Q: What are the two sequences?

A: The target, a co-chaperone DjlA N-terminal domain-containing protein from unclassified Acidobacteriota: MDEALLALLIGAMNANDHVSPEEGARAHNIIWSMRRFRRKSGETVERLIERMRQLIEEHGPERAVAAAARALPARLRKSAFAVAADLVLTDGRLEGSERRYLIALGHGLTLDSKIINGILEVMRVKNAI

The starting nanobody, numbered sequentially rather than by an antibody scheme: DVQLQESGGGLVQAGGSLRLSCAASGSISNFYGVGWWRQAPGKEREFVARIYAGGLTNLADSVKGRFTISIDSAENTLALQMNRLKPEDTAVYYCFAETRRTYWGQGTQVTVSS

Predicted complex (target, then binder):
Amino acid sequence: MDEALLALLIGAMNANDHVSPEEGARAHNIIWSMRRFRRKSGETVERLIERMRQLIEEHGPERAVAAAARALPARLRKSAFAVAADLVLTDGRLEGSERRYLIALGHGLTLDSKIINGILEVMRVKNAI
Amino acid sequence: DVQLQESGGGLVQAGGSLRLSCAASGSISNFYGVGWWRQAPGKEREFVARIYAGGLTNLADSVKGRFTISIDSAENTLALQMNRLKPEDTAVYYCFAETRRTYWGQGTQVTVSS
């Protein structure tokens, strides 16, 4: 469960071709702030991150994300999508390629379009400030 | 292509200190984060420390309070200050730098004698 979640989030972040150092650091900070990881030791979370980064480097982010989406329990899929959208939308704008990627990700998580579009709108609103 | 070069390793008595440095071929500000892993003979690599762009740091529990990670922007180097060294700290120390992929140095040996 933690592995599938991290693989999806790190893979989604790495699917973007051009991520600045600040955007990449922000994405990692979001992962570290999640309630699921705050109670774990830093060493434990770092080992999981490194394993997932190695997996993504070996197989490519698209295949890794697709596999993780299938393995993720249904009850976590909305939350995982919301966090992934926050990671991908690093500069606060929803561009065409990022939008297309996130819509495809949401469908891969078997979320209906109303949920997908609702979460994307919340991210647009949150990032406007 | 990114190249990383560690320096500062060596032999030290238990209780002593060492300072490791890592020089990058490009600006350290170009990475999401930079840090250190270590590997003792016959063991898996072990996370030591990371500093992210923006200053957030994370250290392994086994080194908290003894090791400090920092970036010297003027020298474009990553540093690991290692104090109160123990024989258990004996390992090859690898610098790493992150973008979408992870770059690794060749490693520097640290040996702590009792």

Q: Where does it sit?

A: On a largely helical face, with a greasy stretch around the target's Pro21 and Trp32 and charged residues including Asp17, Glu46 and Arg53. All structures and outcomes here are plausible but untested computational predictions.

Q: Gain, loss or no change from tryptophan in place of the binder's Tyr32, in CDR1?

A: A predicted gain, and the new baseline. Tyrosine rests against the target's Val19, Pro21 and Gly24. The larger ring also reaches Met13 and His28 and hydrogen-bonds to the backbone of Val19 and Ser20, probably filling this patch better.

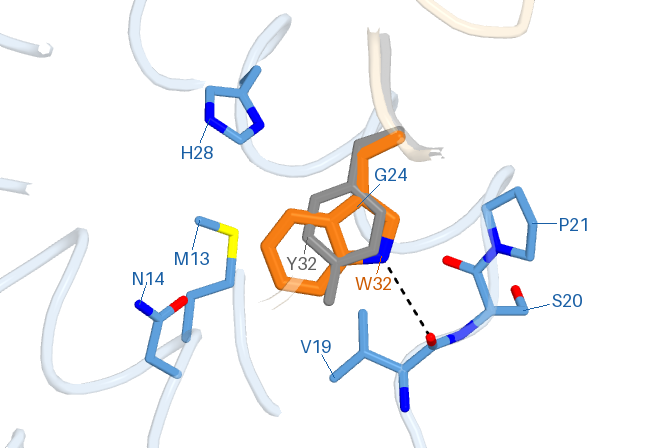
Tryptophan (orange) in place of Tyr32 (gray), with target residues including Met13, Val19 and His28 (blue). These views use one predicted model apiece and draw its polar contacts as dashes; the text goes by what most predictions agree on, which may be fewer bonds.

Q: With histidine in place of that Trp32 and tryptophan in place of Tyr52, in CDR2, is binding tightened or loosened?

A: Tightened, in the model, so both carry forward. His32 leaves the target's Pro21 and hydrogen-bonds to Asn14 and the Asp17 backbone. Trp52 gives up tyrosine's hydrogen bond to the target's Trp32 but adds packing against Met13, Ile31 and Ile49. That greasy contact may help, though this variant cannot separate the mutations.

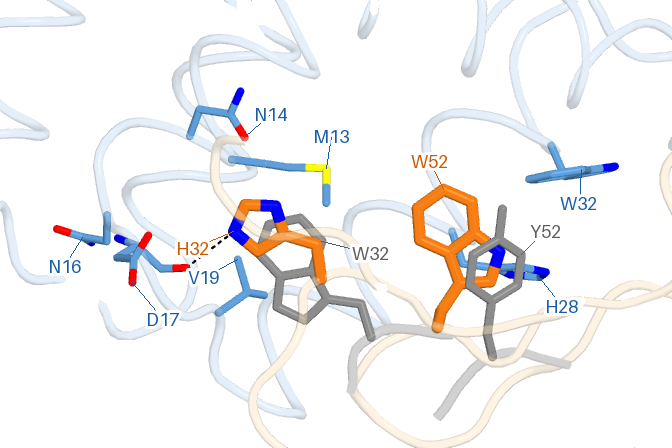
Histidine at 32 and tryptophan at 52, with the target's Met13, Asn14, His28 and Trp32.

Q: Is lysine in place of Thr102, in CDR3, harmful or helpful?

A: Harmful, by prediction. Lysine forms a salt bridge with the target's Glu50 but forfeits threonine's hydrogen bonds to Arg53 and Glu57. The binder's His32 and Arg100 also lose bonds to the target's backbone, and the new charge pair seemingly cannot compensate.

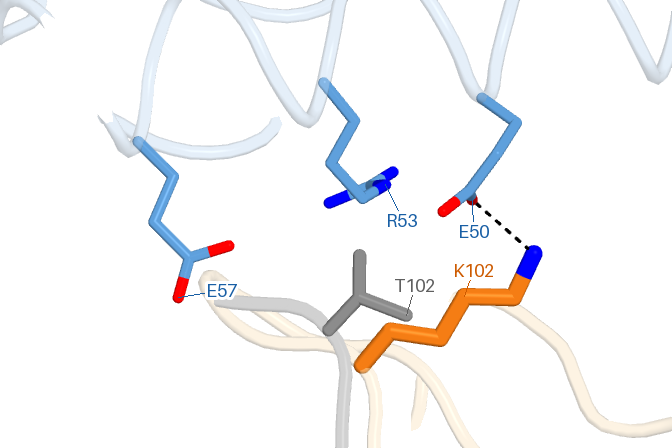
Lysine in place of Thr102, with the target's Glu50, Arg53 and Glu57.

Q: Gain, loss or no change from tyrosine in place of Phe31, in CDR1, with glycine in place of Arg50, in CDR2?

A: A large predicted loss, with no reliable placement on the target. Phe31 only grazes the target's His18, whereas Arg50 forms a salt bridge with its Glu46. Removing that charge is the likelier cause.

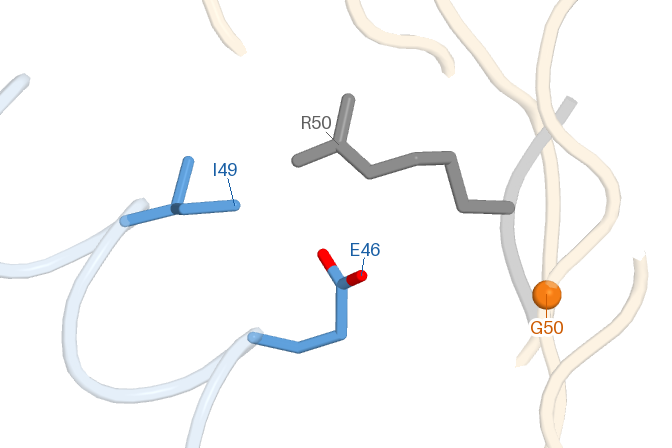
Glycine in place of Arg50, with the target's Glu46 and Ile49.

Q: Does tyrosine in place of Leu56, in CDR2, tighten or loosen binding?

A: Seemingly neither, in the model, so leucine stays. Both side chains lie against the target's Ala25 and His28, and the ring finds no new partner.

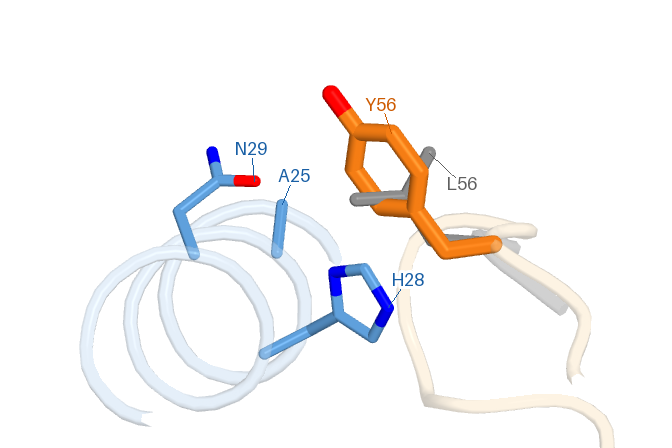
Tyrosine in place of Leu56, with the target's Ala25, His28 and Asn29.

Q: Is histidine in place of the binder's Trp52 harmful or helpful?

A: Very harmful, the prediction suggests, leaving the binding mode uncertain. A smaller, more polar ring probably cannot cover the target's Met13, His28, Ile31, Trp32 and Ile49 as tryptophan does.

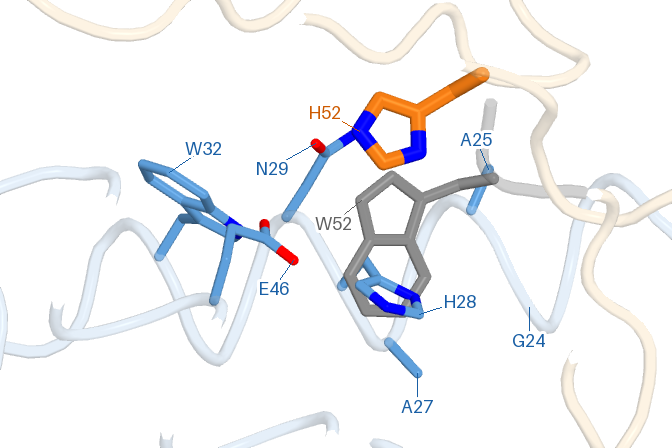
Histidine in place of Trp52, with the target's His28, Trp32 and Glu46.

Q: Gain, loss or no change from asparagine in place of Arg50?

A: A large computed loss, with no dependable complex. Asparagine is short and neutral, so it cannot keep the salt bridge to the target's Glu46. As a lone mutation, it supports the idea that this position needs a long, positive side chain.

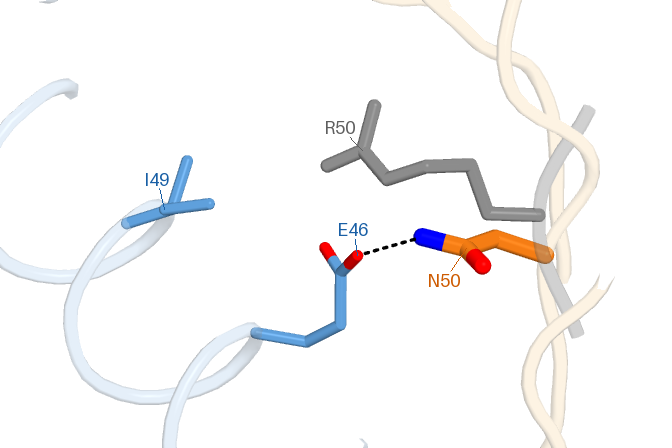
Asparagine in place of Arg50, with the target's Glu46 and Ile49.

Q: With aspartate in place of His32 and tyrosine in place of Asn58, in CDR2, is binding tightened or loosened?

A: Much loosened, as modelled, and the docking is unresolved. Aspartate would put a negative charge near the target's Asp17. Tyrosine might crowd the spot where Asn58 touches the target's Trp32 and hydrogen-bonds to Glu46. Either could be responsible.

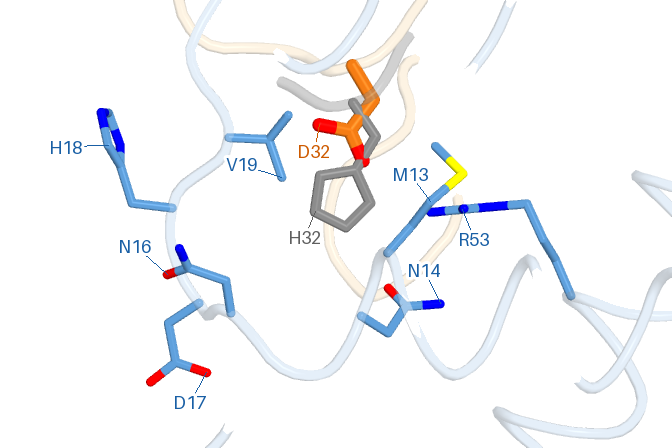
Aspartate in place of His32, with the target's Met13, Asn14 and Asp17.

Q: Is glutamine in place of Gly54, in CDR2, with tyrosine in place of Arg100, in CDR3, harmful or helpful?

A: Predicted to be very harmful, with no convincing fit. Gly54 just brushes the target's Pro21, while Arg100 bonds to the backbone of Asn14 and Ala15 and lies against Asp17. Tyrosine removes a positive charge there, but glutamine could also strain CDR2.

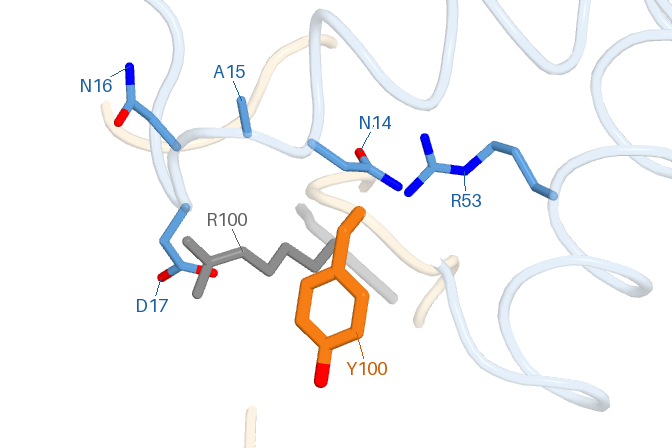
Tyrosine in place of Arg100, laid onto the earlier design's pose, with the target's Asn14, Ala15 and Asp17.

Q: Gain, loss or no change from restoring tyrosine in place of Trp52?

A: A large predicted loss, and no trustworthy arrangement. Tyrosine is workable beside the binder's earlier Tyr32 or Trp32. With His32, the interface seems to depend on tryptophan's broader coverage of the target's Met13, Ile31 and Ile49.

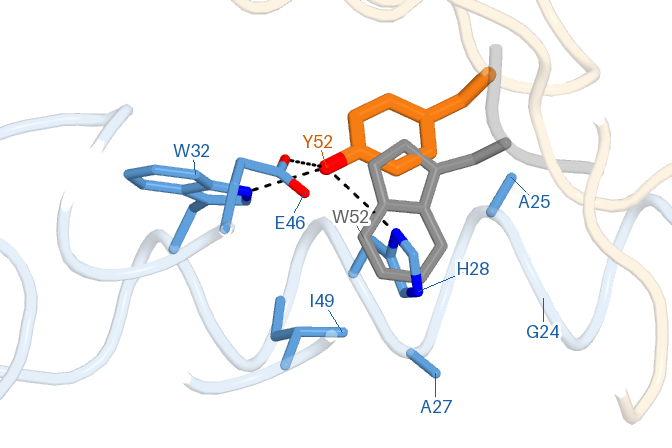
Tyrosine in place of Trp52, with the target's His28, Trp32 and Ile49.

Q: Do isoleucine in place of Asn30, in CDR1, and aspartate in place of His32 tighten or loosen binding?

A: They loosen it greatly, by prediction, leaving no clear orientation. In the baseline, Asn30 touches the target's His18 and pairs backbones with Val19, while His32 bonds to Asn14. Both variants carrying Asp32 fare badly, which casts suspicion on it, but neither isolates it.

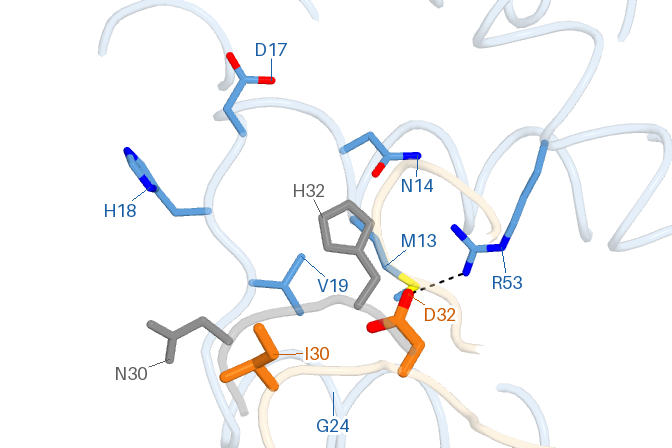
Aspartate at 32 and isoleucine at 30, with the target's Asp17, His18 and Val19.

Q: Are lysines in place of both Arg50 and Arg100 harmful or helpful?

A: Very helpful, according to the model, and they join the baseline. Lys50 keeps the salt bridge to the target's Glu46, while Lys100 trades arginine's hydrogen bonds around Asn14 for a salt bridge with Asp17. The binder's Trp52 now also hydrogen-bonds to that Glu46, perhaps because the slimmer Lys50 makes room. Neither lysine can be credited alone.

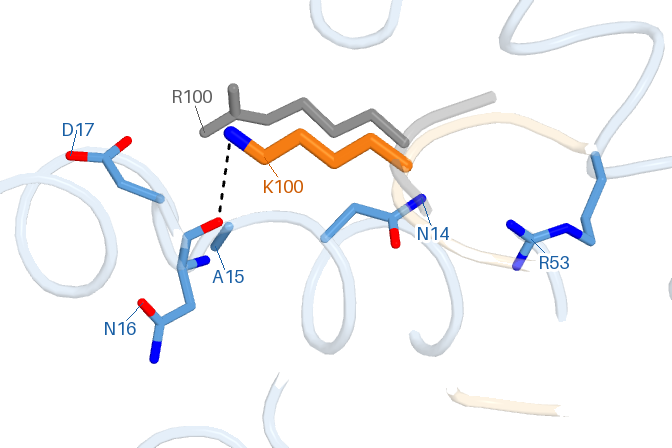
Lysine in place of Arg100, with the target's Asn14, Asn16 and Asp17.

Q: Gain, loss or no change from lysine in place of Ser29 and tyrosine in place of Phe31, both in CDR1?

A: Essentially no predicted change, so neither is kept. Ser29 has no lasting contact, and lysine only skims the target's Val19, as does either ring at 31. These positions appear peripheral.

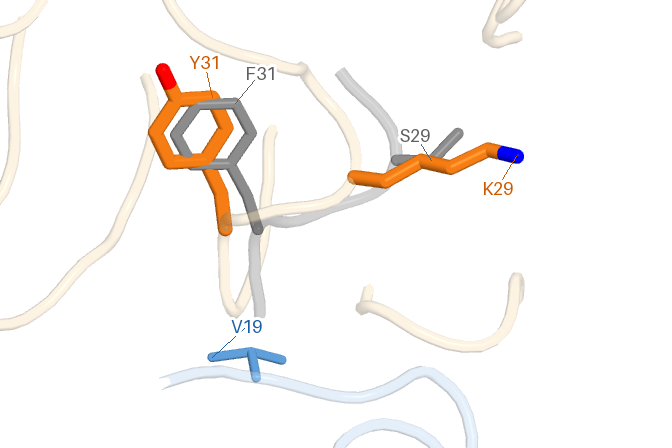
Lysine at 29 and tyrosine at 31, with the target's Val19.

Q: With phenylalanine in place of His32 and lysine in place of Asn58, is binding tightened or loosened?

A: Predicted to be sharply loosened, with no credible docking. His32 now simply rests on the target's Met13 and Val19, so its contacts do not explain why phenylalanine would hurt. Lysine may disrupt Asn58's fit against the target's Trp32, Gly42 and Glu46, but the blame is unresolved.

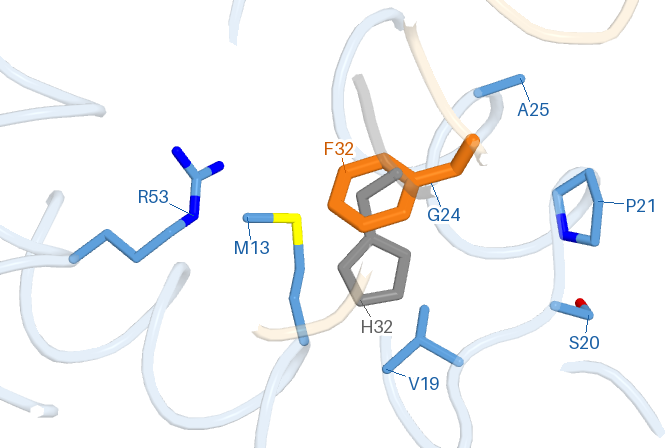
Phenylalanine in place of His32, with the target's Met13, Val19 and Pro21.

Q: Is arginine in place of Lys50, with asparagine in place of Lys100, harmful or helpful?

A: Very harmful, as computed. Arg50 still pairs with the target's Glu46, but the binder's Trp52 loses contact with that glutamate and Ala27. Asn100 hydrogen-bonds to the target's Asn14 through its backbone but cannot keep the Asp17 salt bridge. Both losses may contribute.

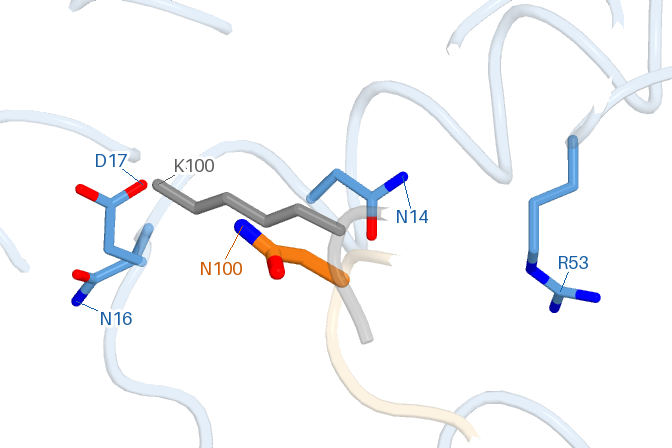
Asparagine in place of Lys100, with the target's Asn14, Asn16 and Asp17.

Q: Which design is best overall?

A: The one with His32, Lys50, Trp52 and Lys100, predicted to be far better than the start: DVQLQESGGGLVQAGGSLRLSCAASGSISNFHGVGWWRQAPGKEREFVAKIWAGGLTNLADSVKGRFTISIDSAENTLALQMNRLKPEDTAVYYCFAETKRTYWGQGTQVTVSS

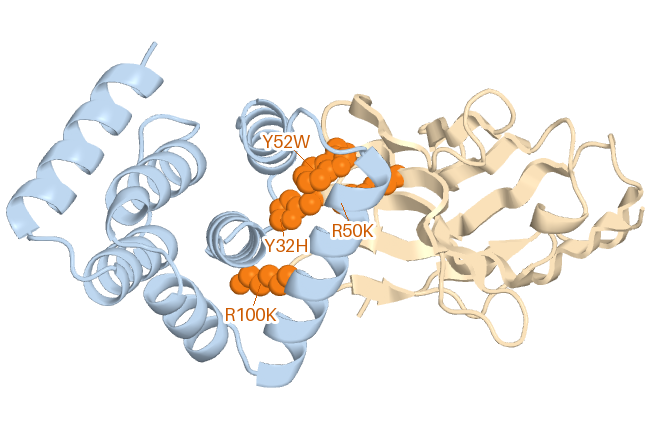
The final complex, target pale blue and binder pale orange, with side chains that differ from the start as orange spheres.

Q: What does this target want from a binder?

A: The predictions favor tryptophan at binder position 52, covering the target's Met13, His28, Trp32 and Ile49. They favor positive side chains at 50 and 100, with lysines the best pair tried, facing the target's Glu46 and Asp17. The binder's Glu98 and Thr102 hold the target's Arg53. His32 and Asn58 are worth keeping, though their replacements in this background all come with other mutations.

The predictions argue against smaller rings at 52 alongside His32, short neutral residues at 50 and lysine at 102, and less certainly against aspartate at 32 or losing the charge at 100. Positions 29, 31 and 56 seem to tolerate the substitutions tried without gaining from them.